# Single changes to a nanobody against a DUF6950 protein

The target was a DUF6950 family protein from Hyphomicrobiales.

Target sequence: MSRADRLWTFLEPFQGKPIVYDSADGDDCTALCARWVEHEAGFSVPMEPYHSRMEAEALIERHGLVALWDAALADLPVFEVETPSLGDVGLIERMPGVHFGVIFAHNGYSFWRTGEGIRWFSPRPSMIQRVWSF

Starting nanobody, numbered sequentially along the chain: QVQLQESGGGLVQAGGSLRLSCAASGSISGNPAMGWYRQAPGKQREFVAISPGDISYVAGSVKGRFTISRDNAKNTVYLQMNSLEPEDTAVYYCNVDQDFGSYWGQGTQVTVSA

Co-folded model of the target and the binder:
């Protein structure tokens, strides 16, 4: 199976599903990216613990999403790149001060976890804040 | 700012084929993701297929039977549905995702009789 096929297979169960906010078993935009890295790379991604949306939002308010991702990935065999490839994970700035996690796809698209499931969009280069390959 | 017009729905016997079309107009970006979702009575809307650029992804339940294609010059996406089964009966919605926006058509009814 290609990486693209594995990514699609990984994402398909989340279509049309509401978000579960849990650092270990959840699928919000950050947790989904962590689950994808673990699925493909075979190592655990350490995350600050949370078990609800309120707890997740509090962590982001306190630390910032960029800092949380830097800490989670700091000691893992992943590497930051400037140009995303399919399957890379990263942070985009949708609006000033508003970041979220995505998994990059073909042709400049990315997969975005929403309350309605998985959506696609093509971020402008200026929106792409951080990209990690593995 | 994006308008979508579906066509090609109808009634077909099991084992038959249909081709859906969806023409997009308005403020179309250079790189929209175009696709199809469906909703059967009493069920949630479900993903069928999407084409970001020249690539296609198709739901596992219809893989090998449905094919998505597009004509970028016409901003039109197609869904070729073969080997139709009664469980494919649904309203089929065209979808365009671009620039953090998601745009939907009015839907076209597909009914597959036994």
């Amino acid at each position: 199976m290609s990486r693209a096929d594995r990514l699609w297979t990984f994402l398909e169960p989340f279509q049309g599903k509401p978000i579960v906010y849990d650092s270990a078993d959840g699928d919000d935009c950050t947790a989904l990216c962590a689950r994808w890295v673990e699925h493909e790379a075979g190592f655990s991604v350490p995350m600050e613990p949370y078990h609800s949306r309120m707890e997740a939002e509090a962590l982001i308010e306190r630390h910032g999403l960029v800092a949380l991702w830097d800490a989670a990935l700091a000691d893992l065999p992943v590497f930051e790149v400037e140009t995303p490839s399919l399957g890379d994970v990263g942070l985009i700035e949708r609006m000033p001060g508003v970041h979220f996690g995505v998994i990059f796809a073909h042709n400049g698209y990315s997969f975005w976890r929403t309350g309605e499931g998985i959506r696609w969009f093509s971020p402008r280069p200026s929106m792409i804040q951080r990209v990690w390959s593995f | 700012q994006v308008q979508l017009q579906e066509s090609g729905g109808g009634l077909v016997q099991a084992g038959g084929s249909l081709r859906l079309s969806c023409a997009a107009s308005g403020s179309i970006s250079g790189n929209p993701a175009m696709g199809w979702y469906r909703q059967a009575p009493g069920k949630q809307r479900e993903f069928v297929a999407i084409s970001p650029g020249d690539i296609s992804y198709v739901a596992g339940s219809v893989k090998g039977r449905f094919t998505i294609s597009r004509d970028n010059a016409k901003n039109t996406v197609y869904l070729q549905m073969n080997s139709l089964e009664p469980e494919d009966t649904a309203v089929y919605y065209c979808n365009v995702d671009q620039d953090f926006g998601s745009y939907w058509g009015q839907g076209t009814q597909v009914t597959v009789s036994a």

All structures and outcomes here were predicted by computer, and none was measured in a lab.

## D99Y

D99Y, in the binder's CDR3 loop, was evaluated for its effect on binding, and the prediction was unfavorable. Neither the starting nanobody nor this variant could be placed reliably on the target, so no contacts explained why tyrosine fared worse than aspartate. The starting design remained the parent sequence.

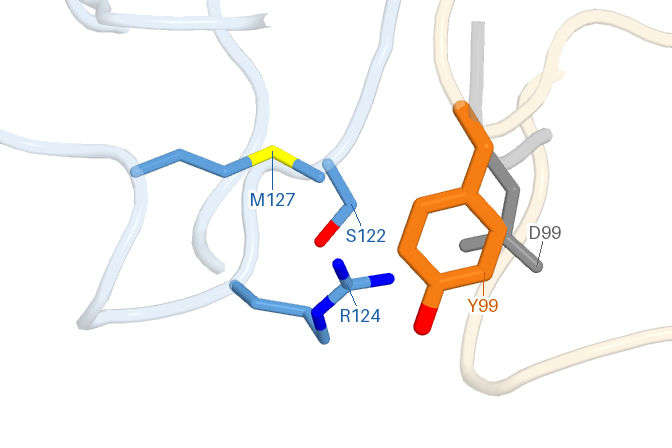
D99Y with target S122, R124 and M127, showing the old side chain in gray, the new one in orange and the target's residues in blue. Only one of the repeated predictions is pictured each time, with dashes for its possible hydrogen bonds; the text counts only contacts that most of the models share.

## A59D

In the computational screen, A59D was predicted to leave binding about the same. Adding a negative charge to CDR2 left the binder's position just as uncertain, and the change was not kept.

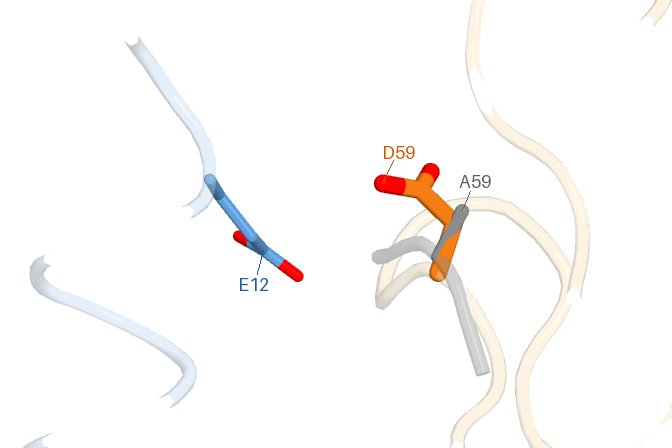
A59D with target E12.

## S102N

With S102N, predicted binding was comparable to that of the parent sequence. One small polar side chain replaced another in CDR3, and there was still no trustworthy arrangement of the complex. Serine stayed.

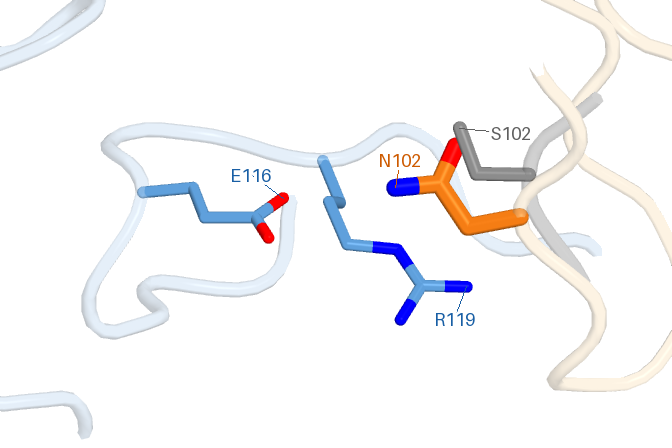
S102N with target E116 and R119.

## S102A

Applied to the parent sequence, S102A was roughly neutral for predicted binding. Removing the same serine's hydroxyl did not settle the binder on the target either, and the variant was set aside.

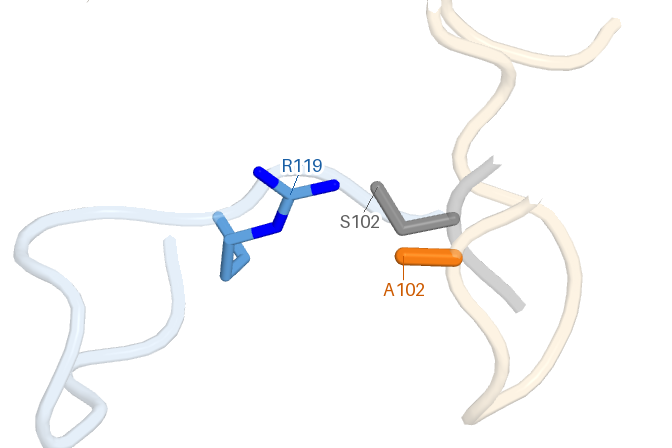
S102A with target R119.

## I50S

I50S left the binder's predicted hold on the target tighter. The complex now had a credible arrangement, with the new CDR2 serine resting against W120 on a target strand. The bulkier isoleucine may have denied that tryptophan the room it needed. This variant became the parent sequence.

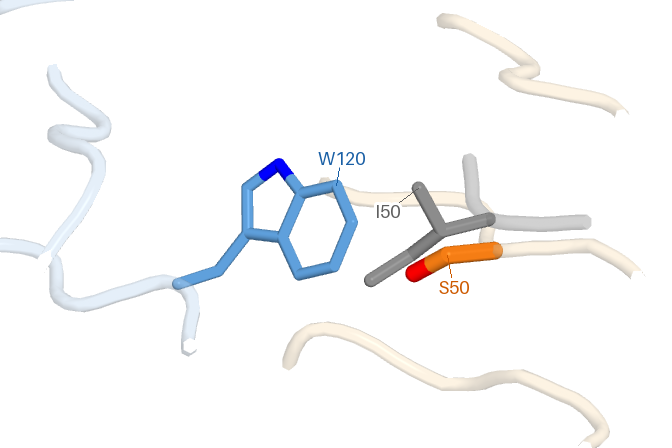
I50S with target W120.

## D97Y

When D97Y was evaluated, the predicted effect on binding was strongly unfavorable. The CDR3 aspartate had lain against target R119 and hydrogen bonded to the backbone of target W120. With tyrosine, the binder could no longer be placed with confidence, perhaps because the ring was too bulky so close to the target's backbone. The change was dropped.

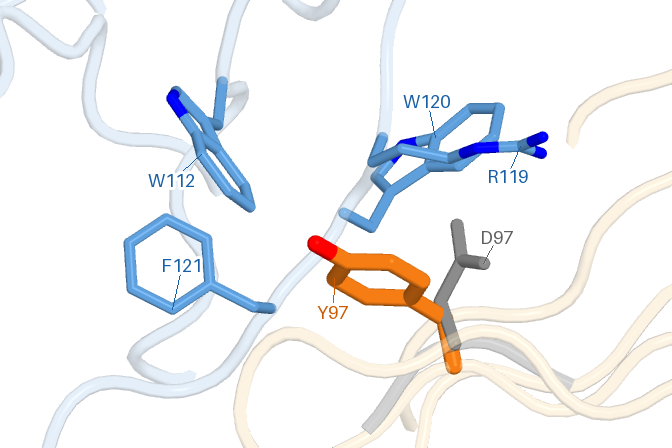
D97Y with target W112, R119, W120 and F121.

## P52I

P52I was predicted to weaken binding. The CDR2 proline had nestled against target Y109 and W120, whereas the isoleucine variant had no dependable placement. Proline restrains the backbone and presents a compact ring to aromatic side chains, and either property could have mattered. It was retained.

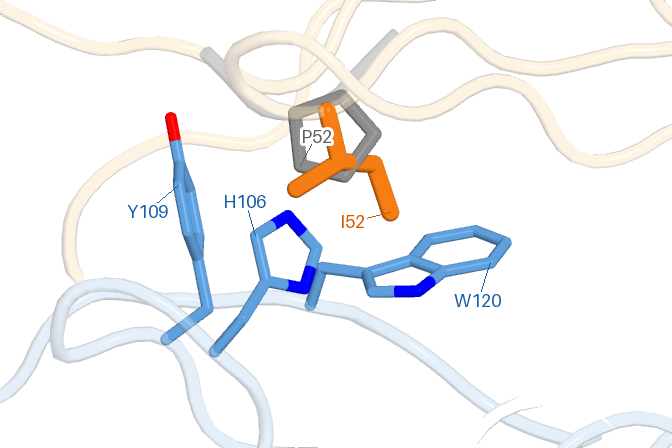
P52I with target H106, Y109 and W120.

## D97Q

With D97Q, binding was expected to be far better. Like aspartate, glutamine touched target R119 and hydrogen bonded to the backbone of target W120, so the contacts alone did not explain the gain. A neutral amide may be cheaper to bury than a carboxylate, or its longer reach may allow a better bond geometry. D97Q joined I50S in the parent sequence.

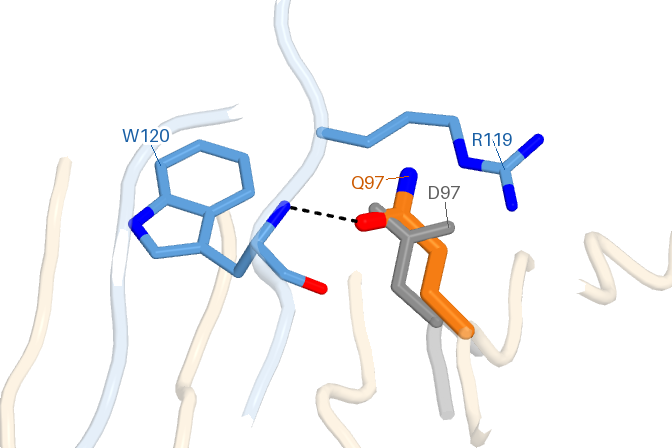
D97Q with target R119 and W120.

## N31K

Applied to the new parent sequence, N31K favored predicted binding. The CDR1 asparagine had hydrogen bonded to target Y109 and S122. Lysine gave up those side-chain bonds but lay against both residues, kept the bond from its own backbone to Y109, and added one to the backbone of target N107. Its length probably let it span this patch and reach the target loop. The change was carried forward.

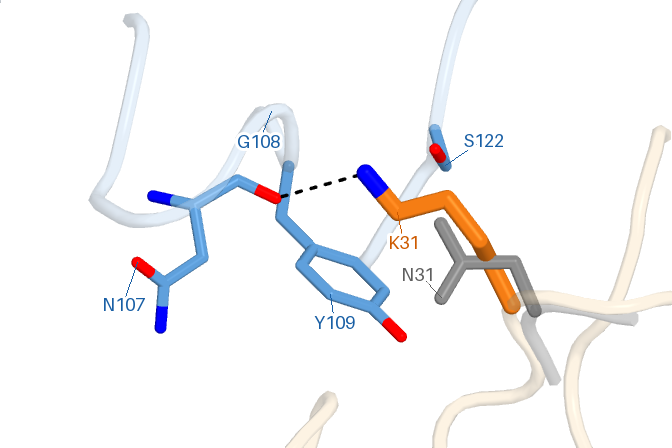
N31K with target N107, G108, Y109 and S122.

## I55Q

I55Q tightened the binder's modelled grip. Isoleucine at this CDR2 position had simply leaned on target H106. Glutamine preserved that contact and also hydrogen bonded to the histidine's backbone, which a hydrocarbon side chain cannot do. That bond plausibly accounted for the gain, and I55Q entered the parent sequence.

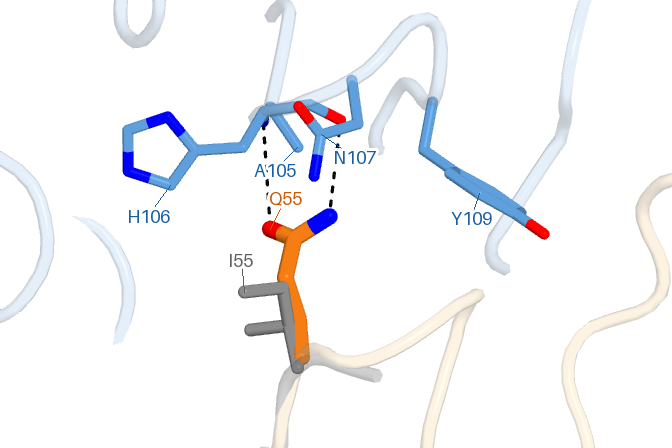
I55Q with target A105, H106, N107 and Y109.

## S102D

S102D was assessed for its effect on binding, and the computed call was neutral. Serine had only grazed target R119, while aspartate made fuller contact and formed a salt bridge with it. However, the new negative charge also sat near target E116, and the repulsion may have cancelled the attraction. The change was not adopted.

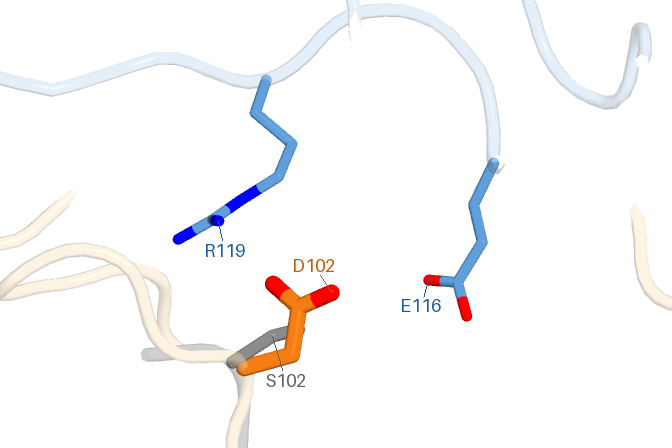
S102D with target E116 and R119.

## P52L

In the screen, P52L was predicted to weaken binding greatly. Leucine still met target Y109 and W120, but contacts shifted elsewhere. Binder Q55 lost its hydrogen bond to the backbone of target H106, binder Y57 parted from target W120, and binder F100 lost its backbone bond to target R119.

New contacts from binder Q97 to target W120 and from binder S102 to target R119 did not compensate. Together with P52I, this suggested that larger, branched side chains here disturb the fit of the wider interface. Proline stayed.

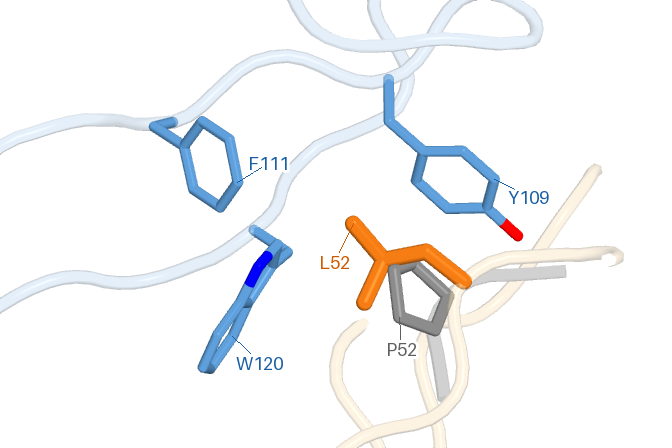
P52L with target Y109, F111 and W120.

## F100K

With F100K, binding was expected to be poorer. The binder's CDR3 phenylalanine had sat among target R94, W112, F121, M127 and the target's own F100, with its backbone hydrogen bonded to target R119. Lysine merely brushed R94, although binder D99 gained a backbone bond to that arginine. A flexible, positive side chain was probably a poor match for this largely hydrophobic patch, and the variant was discarded.

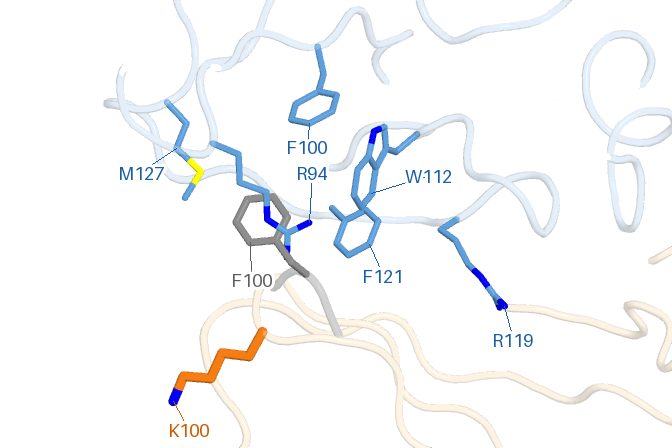
Binder F100K with target R94, F100, W112, R119, F121 and M127.

## V58I

Made in the parent sequence, V58I had little effect on predicted binding. Both residues hydrogen bonded to target W8 through the CDR2 backbone, which may explain why one extra carbon in the side chain hardly mattered. Valine was kept.

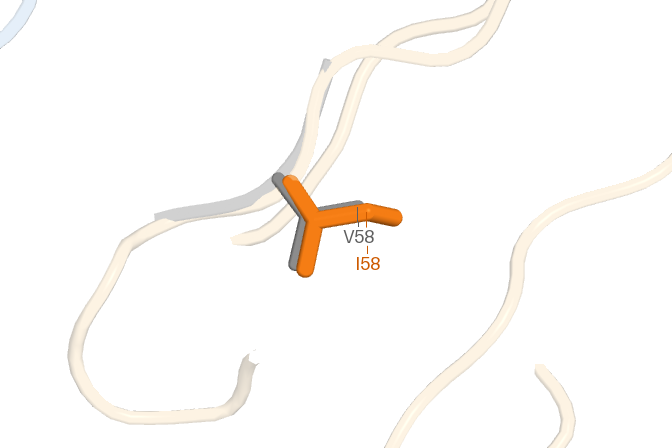
V58I, with no target residue near enough to be drawn.

## G53S

G53S loosened the predicted hold relative to the parent sequence. Serine kept the CDR2 glycine's backbone hydrogen bond to target Y109 and added contact with that tyrosine, but binder Q55 lost its bond to the backbone of target H106. Even a small side chain may have nudged the loop out of position, so glycine remained.

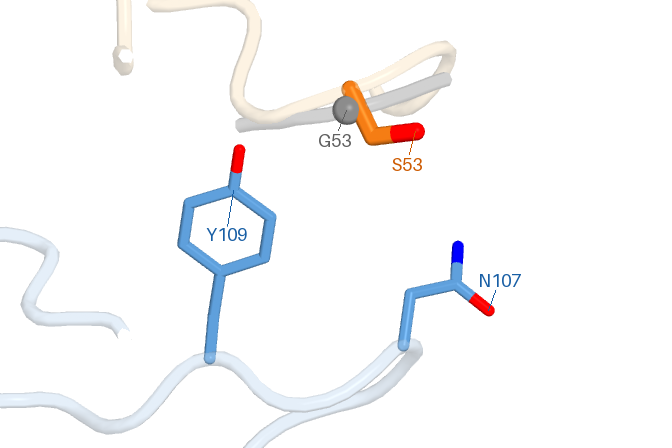
G53S with target N107 and Y109.

## Y57M

Y57M was evaluated next, and the prediction for binding was strongly unfavorable. The CDR2 tyrosine had bridged W8 on a target helix and F111 and W120 on target strands. With methionine, the arrangement of the complex became uncertain. A thin, flexible chain probably could not replace a broad ring among three aromatic partners, and the change was rejected.

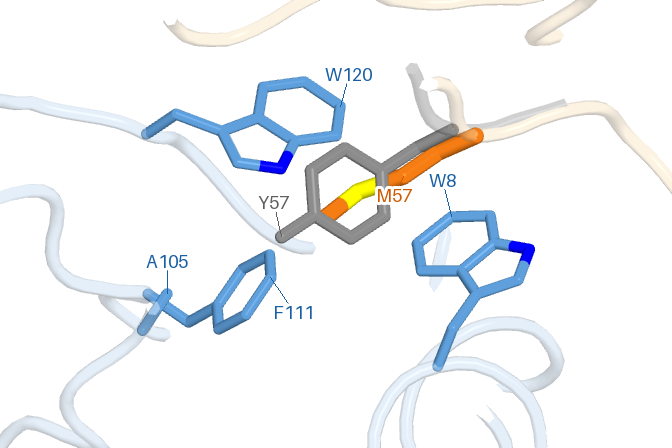
Y57M with target W8, A105, F111 and W120.

## K31Y

K31Y was predicted to reduce binding. Tyrosine kept the backbone hydrogen bond to target Y109 but lost lysine's bond to target N107 and its snug contact with target Y109 and S122. Neighboring binder P32 also lost its backbone bond to Y109. The stiff ring seemed unable to follow lysine's path across the surface, and lysine stayed.

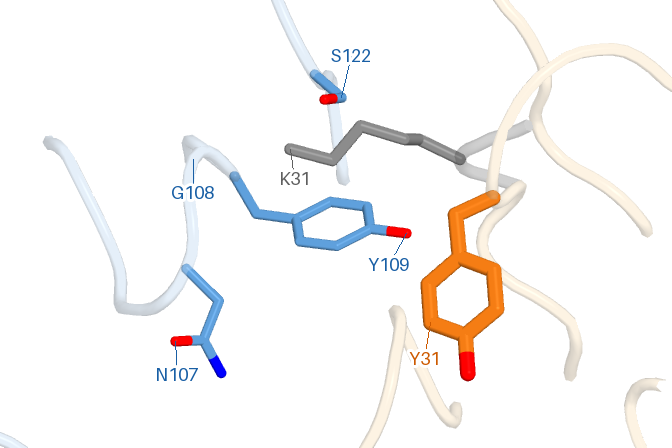
K31Y with target N107, G108, Y109 and S122.

## F100W

With F100W in the binder, predicted binding was poorer. Tryptophan still reached target R94, F100, F121 and M127, but it lost phenylalanine's contact with target W112 and the backbone bond to target R119. The larger ring may have been unable to settle as closely into the patch. Phenylalanine was retained.

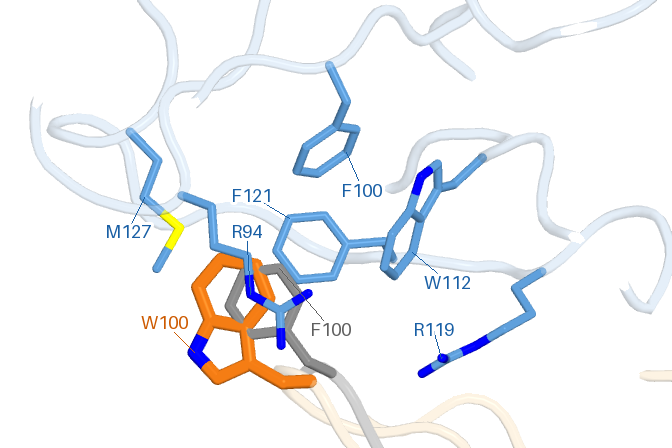
Binder F100W with target R94, F100, W112, R119, F121 and M127.

## I50S, D97Q, N31K and I55Q together

The best design carried I50S, D97Q, N31K and I55Q. Its predicted binding was far better than that of the starting nanobody, and its interface was modelled with confidence.

Final sequence: QVQLQESGGGLVQAGGSLRLSCAASGSISGKPAMGWYRQAPGKQREFVASSPGDQSYVAGSVKGRFTISRDNAKNTVYLQMNSLEPEDTAVYYCNVQQDFGSYWGQGTQVTVSA

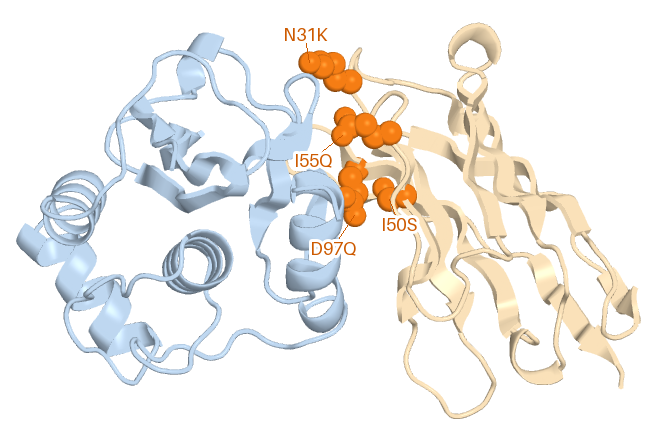
The whole final complex, with the target in pale blue, the binder in pale orange and the side chains that differ from the start as orange spheres.

## What this target wants from a binder

The predictions favor a binder that fits closely around target W120, which touched binder A33, F47, S50, P52 and Y57. In CDR2, that means a small serine at 50, proline at 52, glycine at 53 and a tyrosine ring at 57. In CDR3, they favor phenylalanine at 100 for the hydrophobic patch around target W112 and F121.

Around these contacts, the predictions favor long, flexible, polar side chains that hydrogen bond to the target's backbone: binder Q97 to W120, K31 to N107 and Q55 to H106. The binder's own backbone contributes too, bonding from positions 31, 32 and 53 to target Y109, from 58 and 60 to target W8 and E12 respectively, and from 100 to target R119.

The changes to avoid are extra bulk at binder positions 50, 52 and 53, tyrosine at 31, 97 or 99, methionine at 57, and lysine or tryptophan at 100. Those tried at 58, 59 and 102 offered little, even when one made a salt bridge. In these predictions, a new contact was worth having only if it outweighed what the change cost nearby.